# Side-chain swaps in a nanobody against a DUF1579 protein

Target, a DUF1579 domain-containing protein from Saprospiraceae: MKKEIENKDFQYEYTGAQYSERELLFKGLKPLTGKQLRKLITNKTVYGDYTMGYKFIADIHESGDTEGINHVGSRDFGKWTIDEDANTLQLVWENHWLDTVTRAYEMNGHIEFYDVDTGRWRTSFKIFENWEKE

Starting nanobody, numbered sequentially along the chain: QVQLVETGGGLVQAGGSLRLSCAASGNISNIRVMGWYRQAPGKQRELVAAIFRRGIAFYADSVQGRFTISRDNAKNAVYLQMNSLTPEDTAVYFCNAALSRRVSGGDGGEYWGQGTQVTVSS

Structure prediction before any mutation:
């Protein structure tokens, strides 16, 4: 019986954002509510992009903790907070991977995050895996 | 205390293959990510490949398609199958293992092996 787990090749390419937030709004998209976003990301391992060309894997724990590794082997740890009145996700990282407050849009099976003050794209969550309970 | 022990390094001719193995020992039962880094003389250490418990992995662009990472969660072991080796792959290869900060009590425990030399002759 084979006990080794071979990799699933993580083949997605870095894409960043295809559209500005203004362009999404012009297309008629609305931000996800904080409740919608919490349901989508809590207790998930997410795979995605963030600014400056990085790919990442991160765990989003219901406690408000997050931790990740990027494709060059850098690790970070942080906190995520959803404000359900403002419908925002805040990320704060110990090593400052991506400190931001964002609005989120669901597009093409991804969640795309834009800075609430500037409208600039900050990160995408592209692939979601449920955690196994331990 | 966790210790990582690498095996499988050595000298091989270009075009050849090697398989690296690394096992964690100690009181640790659930490692979030295991992987391999390498460092050639005069260069910074770089990620070669990392694999998560469920088999999702990152690879460095320079090894994509030539190297395959795998893990055995019951043994806390990670393996690197290295095919089509070139002299540019010559380096000391280090095993790495990391726990979730939640499991390690908030420290995010990260462990390194002592390294194994891989030398690819032309």
């Amino acid at each position: 019986m084979k006990k080794e787990i071979e990799n699933k090749d993580f083949q997605y390419e870095y894409t960043g954002a295809q559209y500005s937030e203004r362009e999404l709004l012009f297309k008629g998209l609305k931000p996800l509510t904080g409740k919608q976003l919490r349901k989508l990301i809590t207790n998930k391992t997410v795979y995605g992009d963030y600014t400056m060309g990085y790919k990442f894997i991160a765990d989003i724990h219901e406690s408000g903790d997050t931790e990740g590794i990027n494709h060059v082997g850098s690790r970070d740890f942080g906190k995520w907070t959803i404000d359900e009145d403002a419908n925002t996700l805040q990320l704060v990282w110990e090593n400052h991977w991506l400190d931001t407050v964002t609005r989120a849009y669901e597009m093409n099976g991804h969640i795309e995050f834009y800075d609430v003050d500037t409208g600039r794209w900050r990160t995408s969550f592209k692939i979601f895996e449920n955690w196994e309970k331990e | 205390q966790v210790q990582l022990v690498e095996t499988g390094g050595g000298l091989v001719q270009a075009g050849g293959s090697l398989r690296l193995s690394c096992a964690a020992s100690g009181n640790i039962s659930n490692i979030r990510v295991m992987g391999w880094y390498r460092q050639a003389p005069g260069k910074q250490r770089e990620l070669v490949a990392a694999i998560f418990r469920r088999g999702i992995a990152f690879y460095a662009d320079s090894v994509q398609g030539r190297f395959t990472i795998s893990r055995d969660n019951a043994k806390n072991a990670v393996y690197l199958q290295m095919n089509s080796l070139t002299p540019e792959d010559t380096a000391v290869y280090f095993c790495n293992a990391a726990l979730s900060r939640r499991v390690s009590g908030g420290d995010g425990g990260e462990y390194w092996g002592q390294g194994t030399q891989v030398t690819v002759s032309s």

Every structure and binding outcome here was computed rather than measured.

## S100Y+G108Q

In the predictions, S100Y+G108Q seemed to bind less strongly than its parent, the starting nanobody. In CDR3, Ser100 had hydrogen-bonded to target Glu67, and the Gly108 backbone to target Arg75. Tyr100 merely rested against the glutamate, while Gln108 made no lasting contact. Either lost bond could have mattered, and the parent was retained.

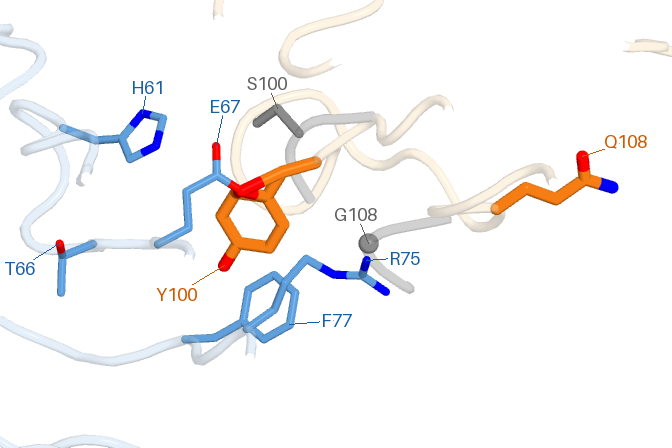
S100Y+G108Q near target Glu67 and Arg75, with old side chains gray, new ones orange and target residues blue. Throughout, dashed lines are the polar contacts of just the one model drawn; a bond that most other predictions lack is treated as absent in the text.

## R32H+R54N

Our model suggested that R32H+R54N enhanced recognition of the target. In CDR1, Arg32 had formed salt bridges with target Asp59 and Glu67; His32 touched both and hydrogen-bonded to the aspartate. In CDR2, Arg54 had paired with target Glu132 and bonded to the Asn130 backbone, whereas Asn54 bonded to the target's Glu129 backbone and lay against Trp131.

Compact polar groups may have fitted better than long, flexible arginines, although neither swap could be credited alone. This mutant became the parent.

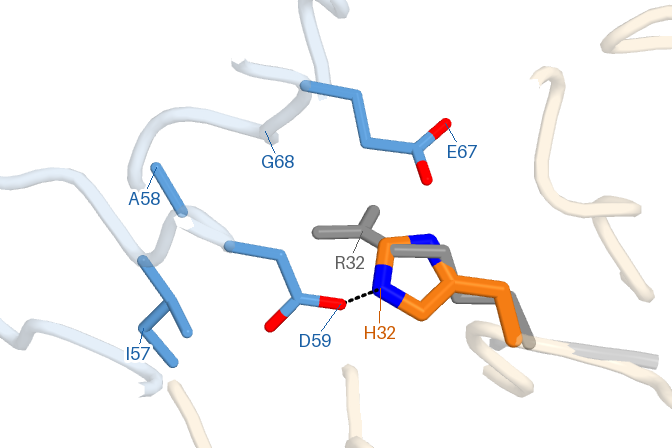
R32H beside target Asp59 and Glu67.

## F58Y+E110R

After F58Y+E110R, predicted affinity was far lower. Phe58 in CDR2 had covered a broad target patch including Tyr47, Phe56, Ile57, Ile69 and His71, of which Tyr58 kept only the histidine. In CDR3, Glu110's salt bridge to target Arg75 gave way to a bond from Arg110 to the target's Val72 backbone, and the nanobody shifted. A hydroxyl in a greasy site, charge repulsion, or both could have been responsible. Both swaps were dropped.

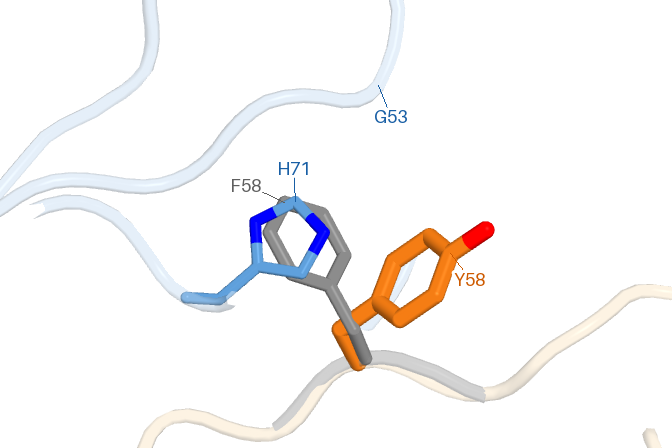
F58Y near target Gly53 and His71, with the parent overlaid on the new pose.

## L99W

Modelled affinity for L99W was compromised, and the leucine stayed. Both residues at this CDR3 position bonded to target Arg75 through their backbone. Elsewhere, binder His32 and Arg102 lost their packing against target Asp59 and Asp65, respectively, so the bulky indole may have acted indirectly.

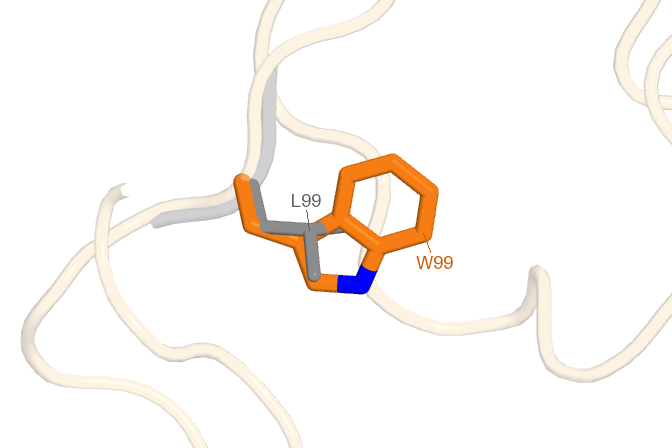
L99W, with no target residue near enough to draw.

## A98V

Per the model, binding fell sharply after A98V, which was discarded. Ala98 in CDR3 had sat against target Arg75, and so did Val98, so that contact did not explain the drop. Binder Arg102 lost its salt bridge to target Asp65, perhaps because the branched valine disturbed the loop.

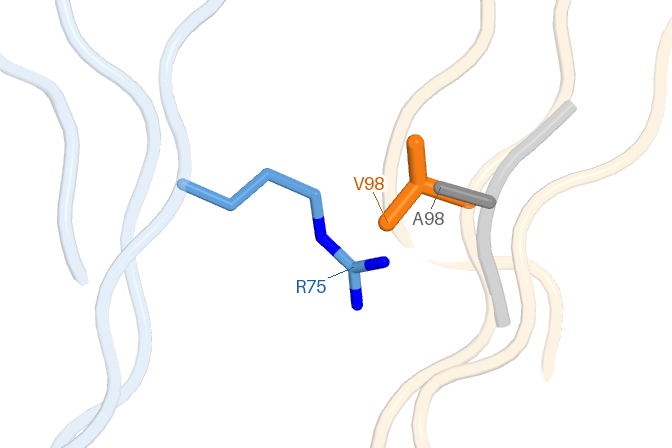
A98V beside target Arg75.

## G108P

The G108P mutant appeared, in the model, to bind much less strongly than the parent and was set aside. The glycine's backbone bond to target Arg75 vanished, and Pro108 found no stable partner. The pose changed, and even binder Asn54 in CDR2 let go of target Glu129 and Trp131. As glutamine had also lost the backbone bond, this loop may have needed glycine's small size or conformational freedom.

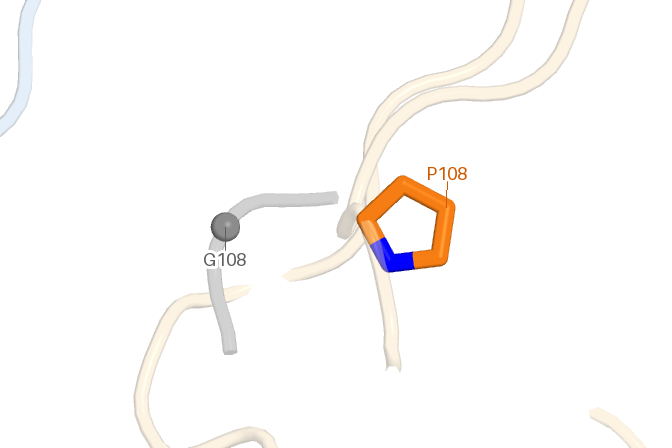
G108P, with the parent overlaid on the new pose and no target residue close enough to show.

## L99D

Our model suggested that L99D severely hindered recognition, so the parent stood. Leu99 had offered a backbone bond to target Arg75, but the mutant could not be placed reliably on the target, leaving no new contacts to interpret.

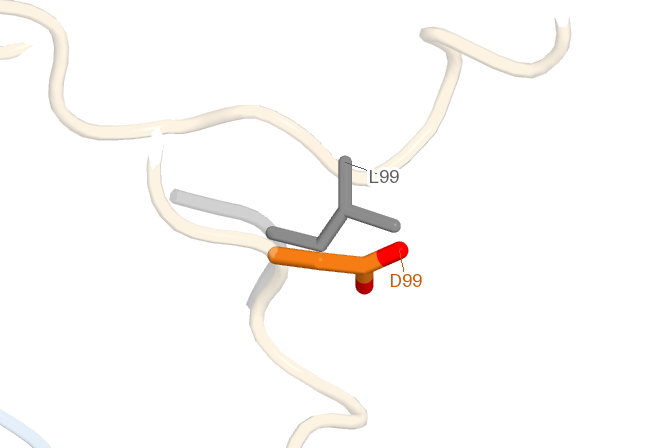
L99D overlaid on the parent's pose, with no target residue within drawing range.

## R101N

After R101N, computed affinity was much lower. Arg101 in CDR3 had lain against target Phe77, formed a salt bridge with Glu94 and bonded through its backbone to Glu67. Asn101 kept only the contact with the ring, and binder Leu99 lost its bond to target Arg75. The site probably called for arginine's reach and charge, and the arginine was kept.

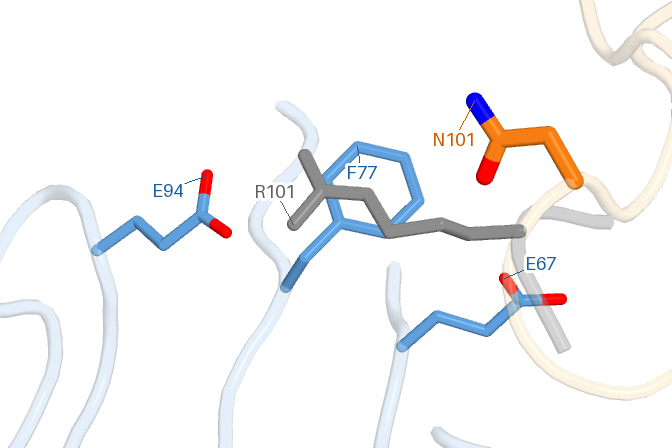
R101N among target Glu67, Phe77 and Glu94.

## I56K

Predicted affinity for I56K was reduced. Ile56 in CDR2 had nestled against target Thr45, Ile57 and Phe128; Lys56 kept the last and reached target Phe10 instead of the others. A flexible, charged side chain presumably suited this largely nonpolar patch less well, and the swap was not kept.

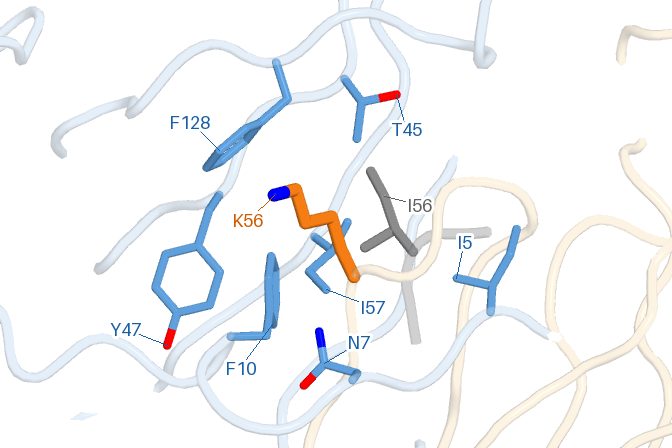
I56K with target Phe10, Thr45, Ile57 and Phe128.

## S100K

Per the model, binding moved steeply downward after S100K, leaving the parent unchanged. Ser100 had hydrogen-bonded to target Glu67, which Lys100 only grazed despite its opposite charge. Tyrosine had lost the same bond, suggesting that a short, well-placed hydroxyl mattered more here than size or charge.

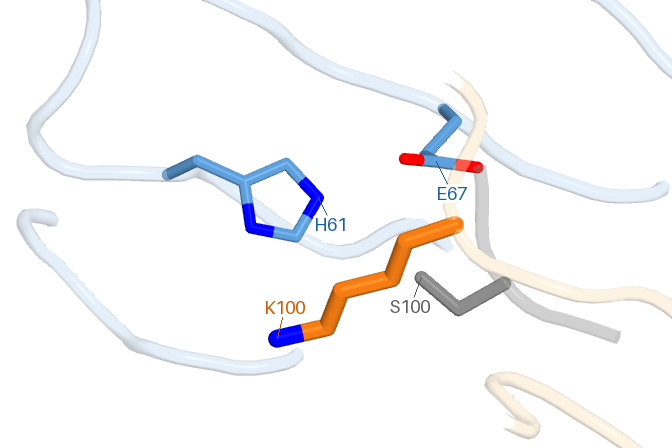
S100K near target His61 and Glu67.

## Y59F

The Y59F mutant seemed, by prediction, to bind more strongly than the parent. Tyr59 in CDR2 had only brushed target Ile5, whereas Phe59 settled against target Asn7. Binder Ile51 also met that asparagine, and the backbones of binder Asn54 and Gly55 gained hydrogen bonds to target Lys8. Removing the hydroxyl may have let the target's N-terminal segment fit more closely along CDR2. The swap was carried forward.

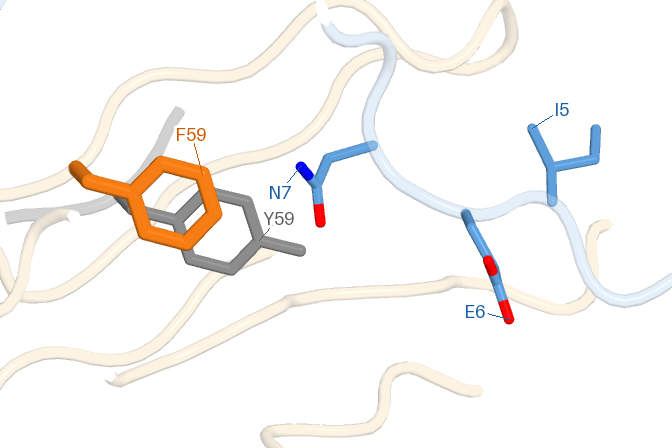
Y59F alongside target Ile5, Glu6 and Asn7.

## F58G

Our model suggested that F58G greatly hindered recognition. Phe58 had spanned target Tyr47, Lys55 to Ile57 and Ile69 to His71, while Gly58 scarcely reached target Ile57. Deleting the side chain probably left this hydrophobic site unfilled, and the mutant was dropped.

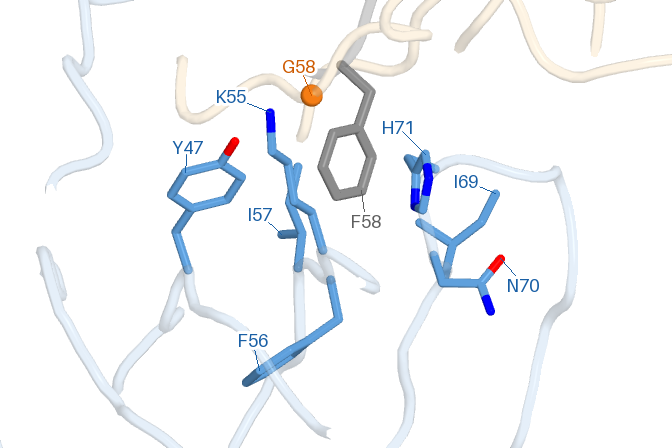
F58G facing target Tyr47, Phe56, Ile57, Ile69 and His71.

## R53M+N54R

After R53M+N54R, expected affinity was far lower, and neither swap survived. Binder Arg53 had leaned on target Trp131, but Met53 made only glancing contact with target Ile5. Arg54 still touched the tryptophan, trading Asn54's hydrogen bonds to target Lys8 and Glu129 for a salt bridge to that glutamate and a bond to the target's Asn130 backbone. Both comparisons at position 54 favored the design with asparagine, but neither isolated its effect.

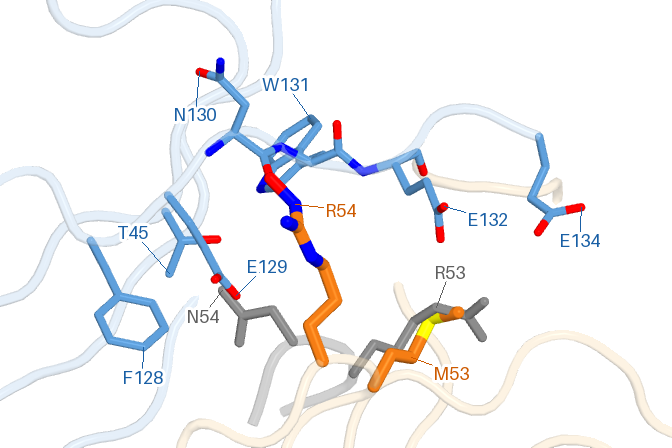
R53M+N54R near target Glu129, Asn130 and Trp131.

## F58I

Modelled affinity for F58I was improved. Ile58 gave up the phenylalanine's contacts with target Tyr47 and Ile69 but held the rest of the patch. Meanwhile, binder Leu47, Ala50 and Phe52 gained contacts with target His71, Ile69 and Thr45, respectively. A smaller hydrophobic group may have let its neighbors close in while still filling the site, as glycine could not. This mutant became the parent.

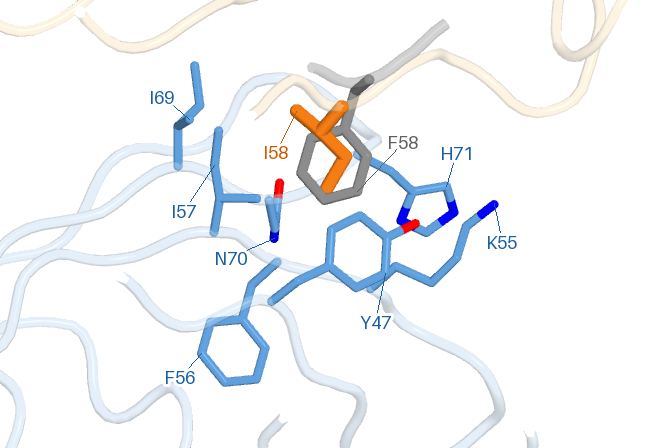
F58I facing target Lys55, Phe56, Ile57, Asn70 and His71.

## L99D on the F58I parent

Per the model, binding moved downward after L99D, and the leucine stayed. This time the mutant could be placed: Asp99 lost the backbone bond to target Arg75 and hardly touched that residue, forming no salt bridge. Since tryptophan had also fared worse, leucine's moderate, nonpolar bulk may have helped shape CDR3.

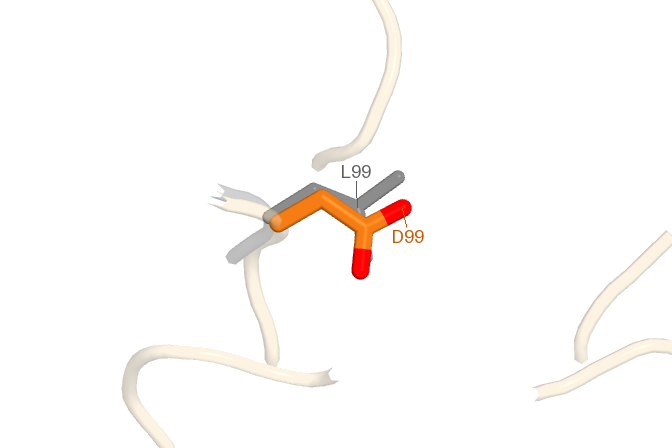
L99D, without any target residue close enough to appear.

## The final design

The best design carried R32H+R54N+F58I+Y59F and was predicted to bind far better than the start, with a confidently modelled interface.

Its sequence: QVQLVETGGGLVQAGGSLRLSCAASGNISNIHVMGWYRQAPGKQRELVAAIFRNGIAIFADSVQGRFTISRDNAKNAVYLQMNSLTPEDTAVYFCNAALSRRVSGGDGGEYWGQGTQVTVSS

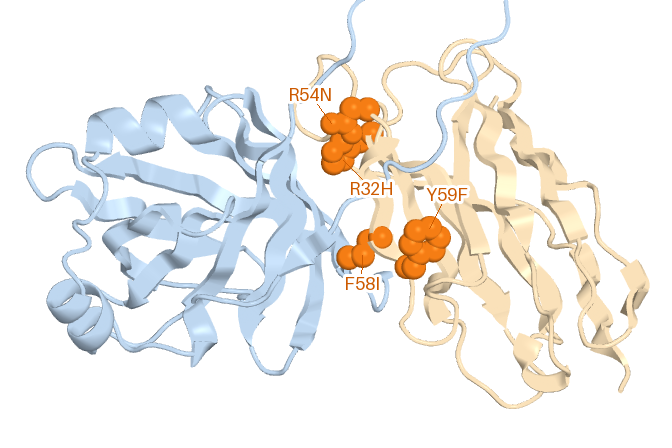
The final complex, with the target pale blue, the binder pale orange and side chains that differ from the start as orange spheres.

## What this target wants from a binder

In the binder's CDR2, the predictions favored hydrophobic side chains: Ile56 and Ile58 on the target strands around Ile57, and Phe59 against target Asn7. They also favored compact, polar His32 and Asn54, introduced together, which hydrogen-bonded to target Asp59 and the Glu129 backbone. Framework Ile69 and Arg71 of the binder paired backbones with the target's N-terminal segment, but were never varied.

In CDR3, the predictions favored the original residues: small Ala98, nonpolar Leu99 and flexible Gly108 around target Arg75, Ser100's hydroxyl at target Glu67, and long, positive Arg101 at target Phe77 and Glu94. They disfavored extra bulk or proline in this loop, charge at binder positions 56, 99 or 100, and removal of the side chain at 58.